The target was a YkuD domain-containing protein.

Target sequence: MVLVSLAAASICFLGSCYPALVGNATPAGTFSLSPQRTLEPGYGGDVLVFHEDRQNLWAIHRVYTRNASEHRIDRLNDQRTEQRRSVTRGCINVMPEVYRKLVDCCSNDVLVIH

Starting binder: MSEREEAEQAQRRVGEGLARIFPDPDRLASVQIRVERIMDRLKERAERTGESAEELIEEEGRRILARLRAEQ

A model of the two together, with the target as the first chain:
């Protein structure tokens, strides 16, 4: 089971917790993770989709690396949770090494966002 | 260049076009995944019918990019 706290801006799995970026439109609830390939190099080759409607798709993905001016990597390194909240449009961003661990254990697991 | 490599390059060109339309990485991720599902169906159609995957992807990619540009 993978746990995301919107208030703490964190993701927890396999007994460890890591910083995450979230947004005001990141939904709370229980979801299933599904890996999907992407060809855009900024994402590193894939994302974990967890929710989708007719017009929107939400995923966990590596912090995007092609636009450093957004300072997302700096925010992931910030101890202050408010710097990691309200950053995305709804997706959940994590550091690349955190994403690799997540995919290795849990790529089709249950995701709970609270 | 092989037929598979030509189709992959065509798909990469569409992806580059999407990145120019959507600078926000959360929006871009959503659009990329949905477009890739369309392209996968075109590849499946090409296998079934003998049509060129590269040509199907280029044609549909142009329509998708034009529509998305007009919506911005």
């Amino acid at each position: 089971m993978v746990l995301v706290s919107l208030a703490a801006a964190s993701i927890c799995f396999l007994g460890s917790c890591y910083p995450a970026l979230v947004g005001n439109a990141t939904p709370a609830g229980t979801f299933s993770l599904s890996p999907q390939r992407t060809l855009e190099p900024g994402y590193g080759g894939d994302v974990l989709v967890f929710h989708e409607d007719r017009q929107n798709l939400w995923a966990i993905h590596r912090v995007y690396t092609r636009n450093a001016s957004e300072h997302r990597i700096d925010r992931l390194n910030d101890q202050r949770t408010e710097q990691r909240r309200s950053v995305t449009r709804g997706c959940i961003n994590v550091m690349p090494e955190v994403y690799r661990k997540l995919v290795d254990c849990c790529s089709n697991d249950v995701l709970v966002i609270h | 260049m092989s037929e598979r490599e030509e189709a992959e390059q065509a798909q990469r060109r569409v992806g580059e076009g999407l990145a120019r339309i959507f600078p926000d990485p959360d929006r871009l991720a959503s659009v990329q995944i949905r477009v890739e599902r369309i392209m996968d169906r075109l590849k499946e159609r090409a296998e079934r019918t003998g049509e060129s995957a590269e040509e199907l992807i280029e044609e549909e990619g142009r329509r998708i990019l034009a529509r998305l540009r007009a919506e911005q």

All structures and binding outcomes here were computed, and none came from an experiment.

In round 1, the predicted binding call for A29→L was a large gain. On the binder's second helix, alanine had rested against target Y43 and hydrogen-bonded to it through the backbone. Leucine kept both contacts and also reached target V47 and L57. Covering this hydrophobic patch probably outweighed the losses nearby, including a hydrogen bond from binder S30 to the target backbone. L29 was carried forward.

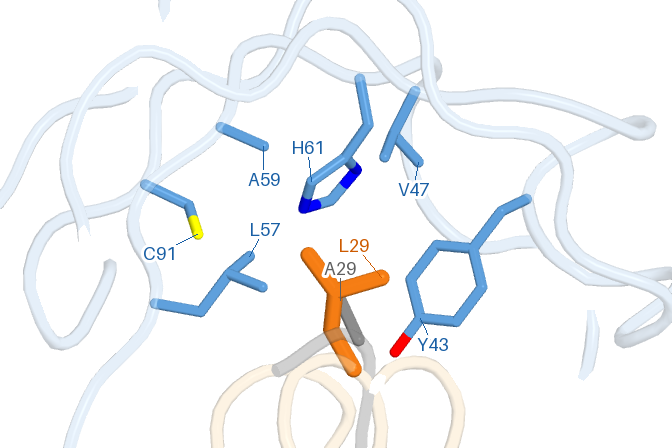
A29→L beside target Y43, V47 and L57, with the old side chain gray, the new one orange and target residues blue. Throughout, dashed lines are the polar contacts of just the one model drawn; only those that persist from model to model count as bonds in the text.

Round 2 evaluated I33→R, and this binder was predicted to bind much more weakly than the best design so far. One turn along from binder L29, isoleucine had leaned on target L57. Arginine kept that contact, hydrogen-bonded to target Q36 and formed a salt bridge with target E52, while binder L28 lost target Y64. The new polar bonds may not have repaid the cost of putting a charge against a hydrophobic surface. I33 stayed.

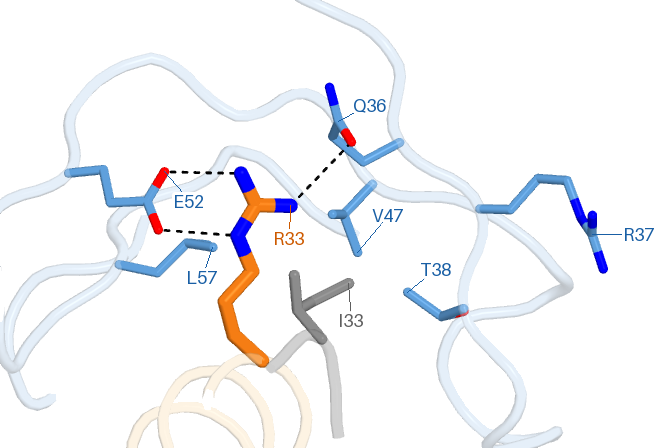
I33→R with target Q36, E52 and L57.

With R27→N in round 3, the binder's affinity was expected to fall. The arginine, early in the second helix, had touched target R89 despite their like charges. Asparagine removed that repulsion and added a hydrogen bond to the same residue, so the local contacts did not explain the drop. Farther along, binder Q32 lost its hydrogen bond to target E40. The replacement was dropped.

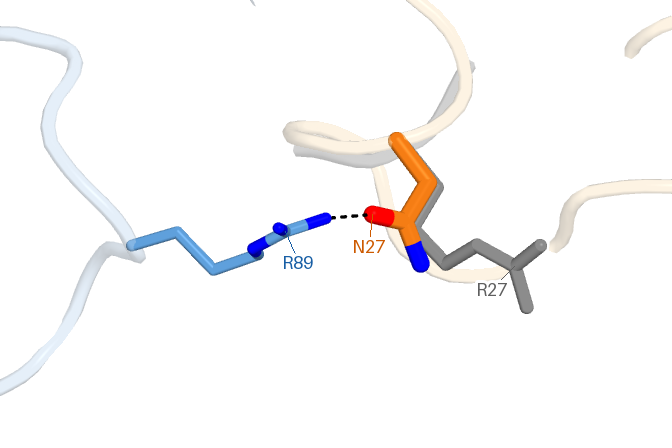
R27→N next to target R89.

Round 4 made three replacements, D26→E, L29→R and R34→K, and the modelled hold on the target became far looser. Binder D26 had paired with target R72, L29 had covered the hydrophobic patch, and R34 had hydrogen-bonded to the target backbone from D53 to Q55. The variant could not be placed reliably. A charge on the patch was a plausible cause, but no single replacement could be blamed, and none was kept.

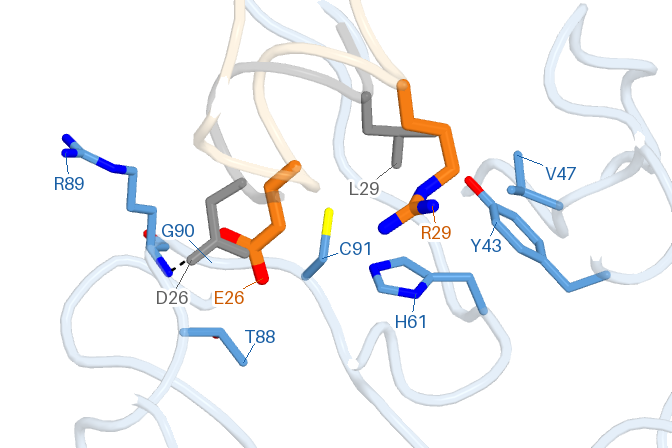
L29→R and D26→E with target Y43, V47, T88 and R89.

In round 5, the model said D26→E alone greatly weakened the interface. Glutamate preserved the salt bridge to target R72 and the contacts with target T88 and R89, but lost aspartate's hydrogen bond to the R89 backbone. Binder R27 also left target R89. The extra methylene probably put the carboxylate out of register with this loop, so D26 stayed.

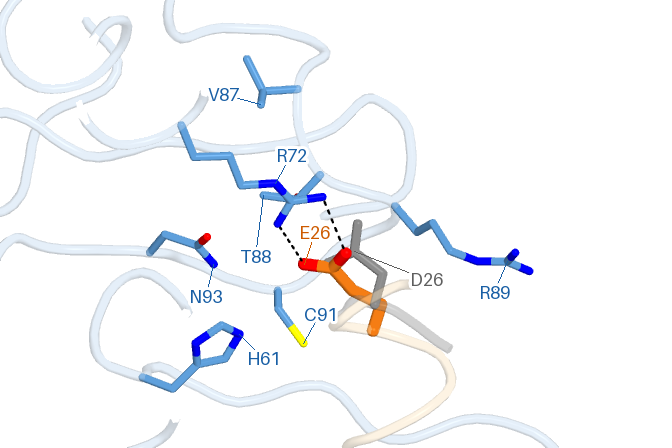
D26→E among target R72, T88, R89 and C91.

The computed effect of R37→H in round 6, judged against the best design so far, was a reduction in binding. Binder R37, farther down the second helix, had formed a salt bridge with target E52. Histidine found no lasting partner, presumably because it is shorter and mostly uncharged. The arginine was retained.

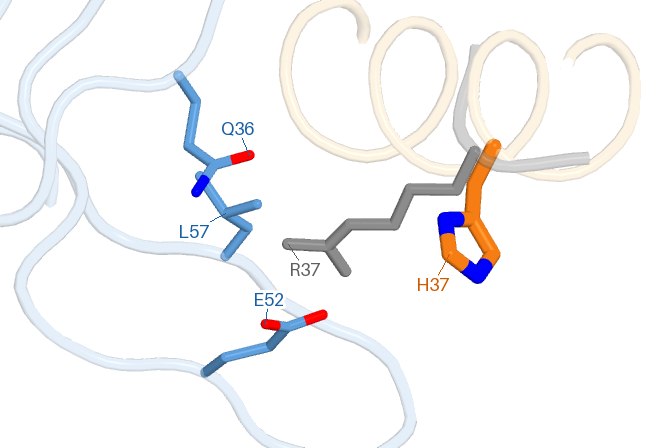
Binder R37→H near target Q36, E52 and L57.

For E36→Q in round 7, the predicted call was a gain. The binder's glutamate had hydrogen-bonded to target T38 and the backbone of target L39. Glutamine gave up T38, bonded to the backbones of both target R37 and L39, and lay against L39. An amide can donate hydrogen bonds as well as accept them, which likely suited this exposed backbone. The replacement joined L29 in the design.

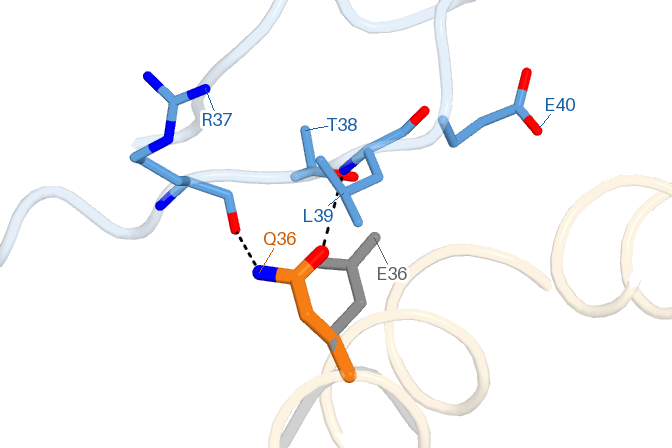
Binder E36→Q alongside target R37, T38 and L39.

Round 8 evaluated L28→Y, R34→K and Q36→S together, and predicted binding was much weaker. Tyrosine hydrogen-bonded to target E40 and traded target Y64 for Y43. Lysine lost arginine's bond to the backbone of target Q55, while serine still touched target L39 but made neither of glutamine's backbone bonds. Those missing bonds may have mattered, though the three effects could not be separated. All were discarded.

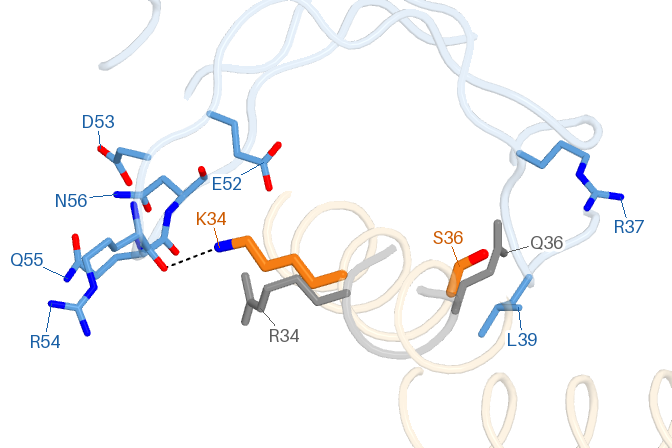
Binder Q36→S and R34→K with target R37, L39, E52 and Q55.

Carrying D26→F, R27→E and I33→F in round 9, the binder was expected to rise in affinity. F26 gave up the salt bridge to target R72 and spread across target N56, W58, R89, G90 and C91. F33 kept target Q36 and L57 and exchanged T38 for V47 and V49, while E27 only grazed target R89. Burial of the two rings plausibly drove the gain, but none of these replacements was tried alone. All three went forward.

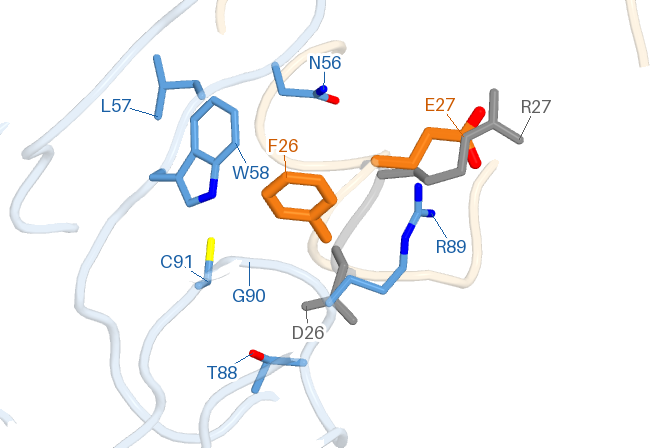
D26→F and R27→E with target N56, W58, R89 and C91.

Round 10 brought V14→S, F26→T and F33→D, and the computed grip was far looser. No dependable bound arrangement emerged. V14, on the binder's first helix, had only brushed target L39, so losing both rings and placing an acid by target V47, V49 and L57 seemed the likelier explanation. The set was rejected.

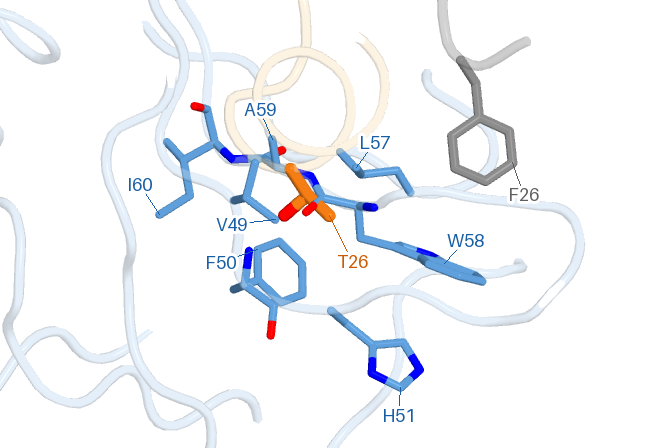
F26→T, with the variant laid onto the earlier design's pose, near target L57, W58 and A59.

According to the model, F33→R in round 11 severely weakened the interface. Phenylalanine had covered target Q36, V47, V49 and L57, and with arginine the binder had no well-defined position. Together with round 2, this suggested that the site preferred a nonpolar side chain even with target E52 nearby. F33 stayed.

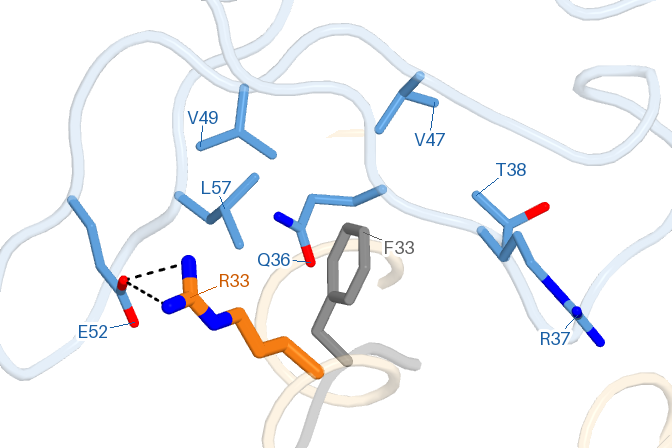
F33→R among target V47, V49, E52 and L57.

In round 12, the predicted effect of R12→S, A19→G and F26→L was a large reduction in binding. On the binder's first helix, R12 had hardly reached target L39, and A19 had sat against target E40. The new complex was too uncertain to read contacts from. Glycine may have destabilized the helix, or leucine may have covered less of the surface around target W58. None was adopted.

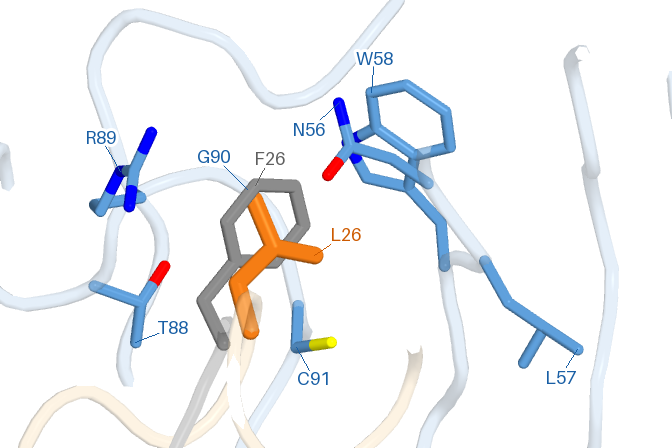
F26→L with target N56, W58, R89 and C91.

The computed call for P23→R, L28→P and R34→G in round 13 was a heavy loss of binding. Binder L28 had nestled against target E40, Y43 and Y64, whereas P23 and R34 had only skimmed the target. The variant had no trustworthy placement. Proline and glycine both tend to disrupt helices, so damage to the second helix was a reasonable guess. The design stayed unchanged.

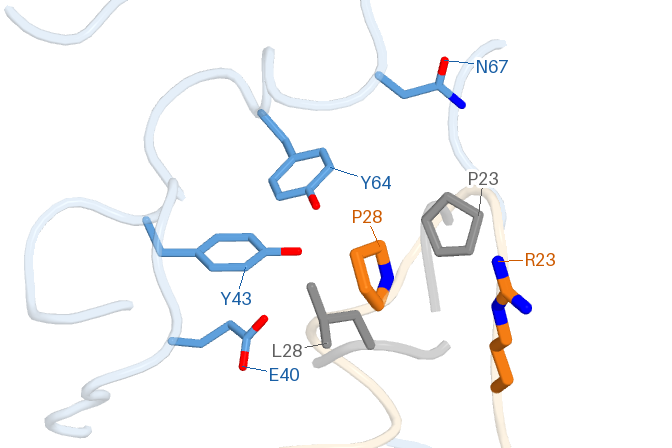
L28→P and P23→R with target E40, Y43, Y64 and N67.

Round 14 combined F26→W, L28→A and L29→Y, and the predicted hold was much looser. Again, the binder could not be positioned with confidence. Alanine would have withdrawn most of the side chain facing target Y43 and Y64, while the larger rings might have crowded the sites at target W58 and V47. These possibilities remained entangled, and all three replacements were dropped.

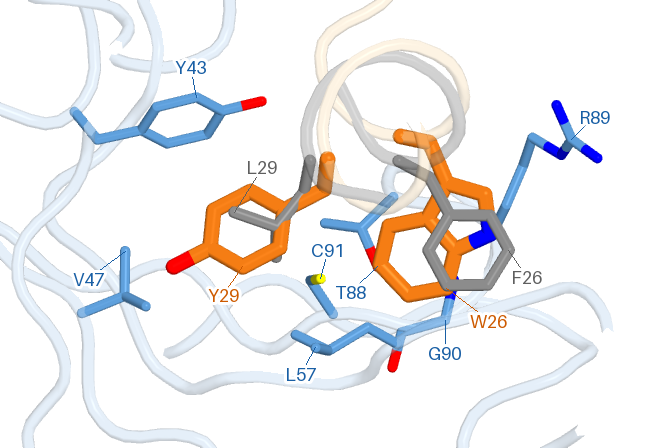
F26→W and L29→Y, with the variant laid onto the earlier design's pose, beside target Y43, V47, L57 and R89.

In round 15, the model had Q32→F weakening the interface sharply. From the binder's second helix, glutamine had hydrogen-bonded to the backbones of target L39 and E40. Phenylalanine lay along the same loop but could make neither bond. Binder A19 and L28 also lost target E40, and binder E16 lost target P41. Packing apparently could not substitute for a polar partner here, so Q32 remained.

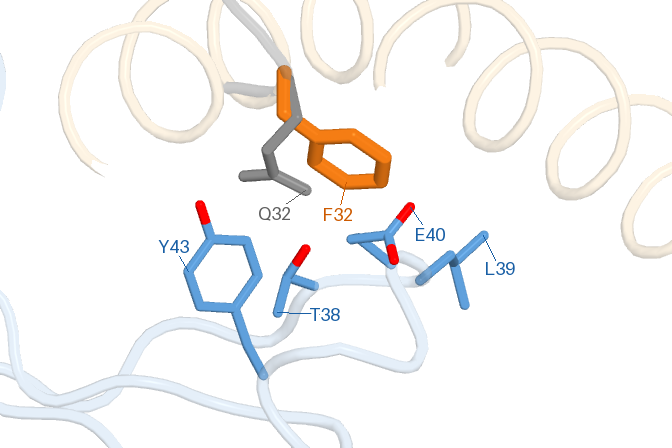
Q32→F against target T38, L39 and E40.

Round 16 evaluated P23→Y, which was predicted to bind far more weakly than the best design so far. The proline, in the loop before the binder's second helix, had made only glancing contact with target N67, yet the variant had no reliable binding mode. Contacts did not account for this, though proline's rigidity may have helped position the helix. P23 was kept.

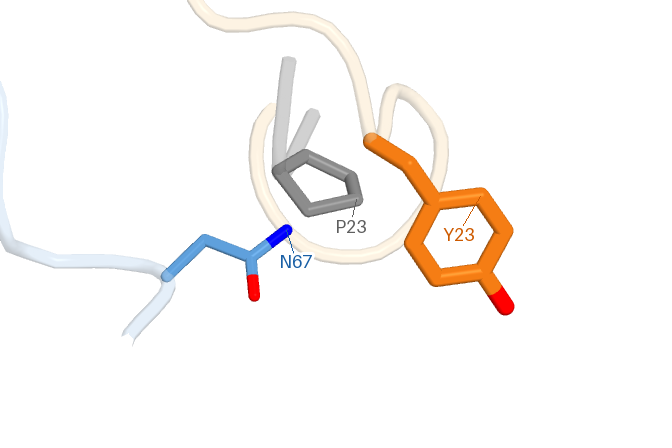
P23→Y near target N67.

With F33→W in round 17, affinity was expected to fall steeply. Tryptophan still met target Q36 and L57 and gained a hydrogen bond to target E52, but it lost target V47 and V49. Binder Q32 also let go of target E40. The larger ring seemed unable to settle against the valines, and F33 was retained.

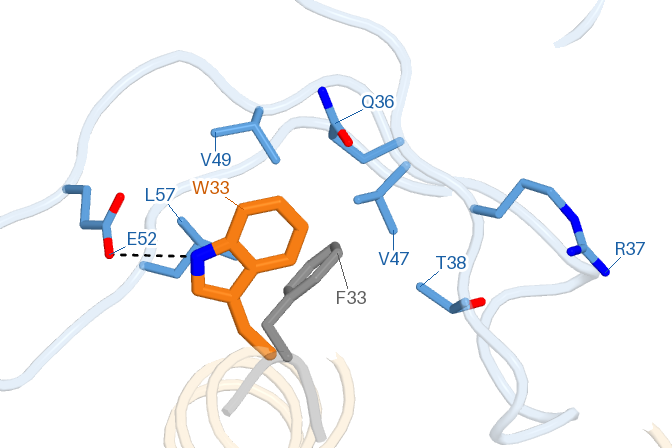
F33→W with target Q36, V47, V49, E52 and L57.

The modelled effect of F26→W, F33→W and R34→Y in round 18 was a large reduction in binding. W26 kept phenylalanine's partners, reached target A25 and bonded to the backbone of target L57, while Y34 made no stable contact. W33 again missed target V47 and V49, and binder Q32 again lost target E40. Since F33→W had been costly alone, it could have explained this result, leaving the value of W26 unresolved. None was kept.

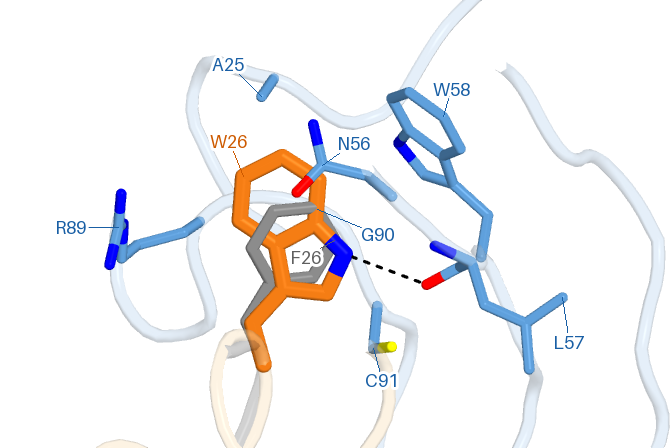
F26→W among target A25, N56, L57, W58 and R89.

The best design overall came from round 9 and carried D26→F, R27→E, A29→L, I33→F and E36→Q. It was predicted to bind far better than the starting binder, with a confidently modelled interface.

Final binder: MSEREEAEQAQRRVGEGLARIFPDPFELLSVQFRVQRIMDRLKERAERTGESAEELIEEEGRRILARLRAEQ

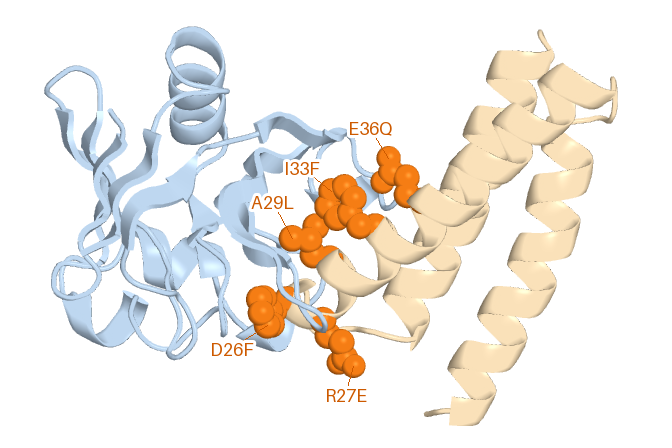
The whole final complex, with the target pale blue, the binder pale orange and side chains that differ from the start as orange spheres.

Against this target, the predictions favored a second helix with well-sized hydrophobic side chains: leucine at binder position 29 against target Y43, V47 and L57, phenylalanine at 33 against target V47, V49 and L57, and phenylalanine at 26 between target W58 and the R89 to C91 loop. The leucine had the clearest support, since the two rings arrived together with E27. Binder L28 extended this surface to target Y64. Along the polar edge, the predictions favored glutamines at binder positions 32 and 36 to hydrogen-bond with the target backbone from R37 to E40, and arginine at binder position 37 to pair with target E52.

They also favored keeping binder P23 ahead of the helix. The single replacements they argued against were arginine or tryptophan at 33, glutamate at 26, asparagine at 27, phenylalanine at 32, histidine at 37 and tyrosine at 23. Arginine or tyrosine at 29 and helix-breaking replacements also looked worth avoiding, although these were only modelled alongside other changes.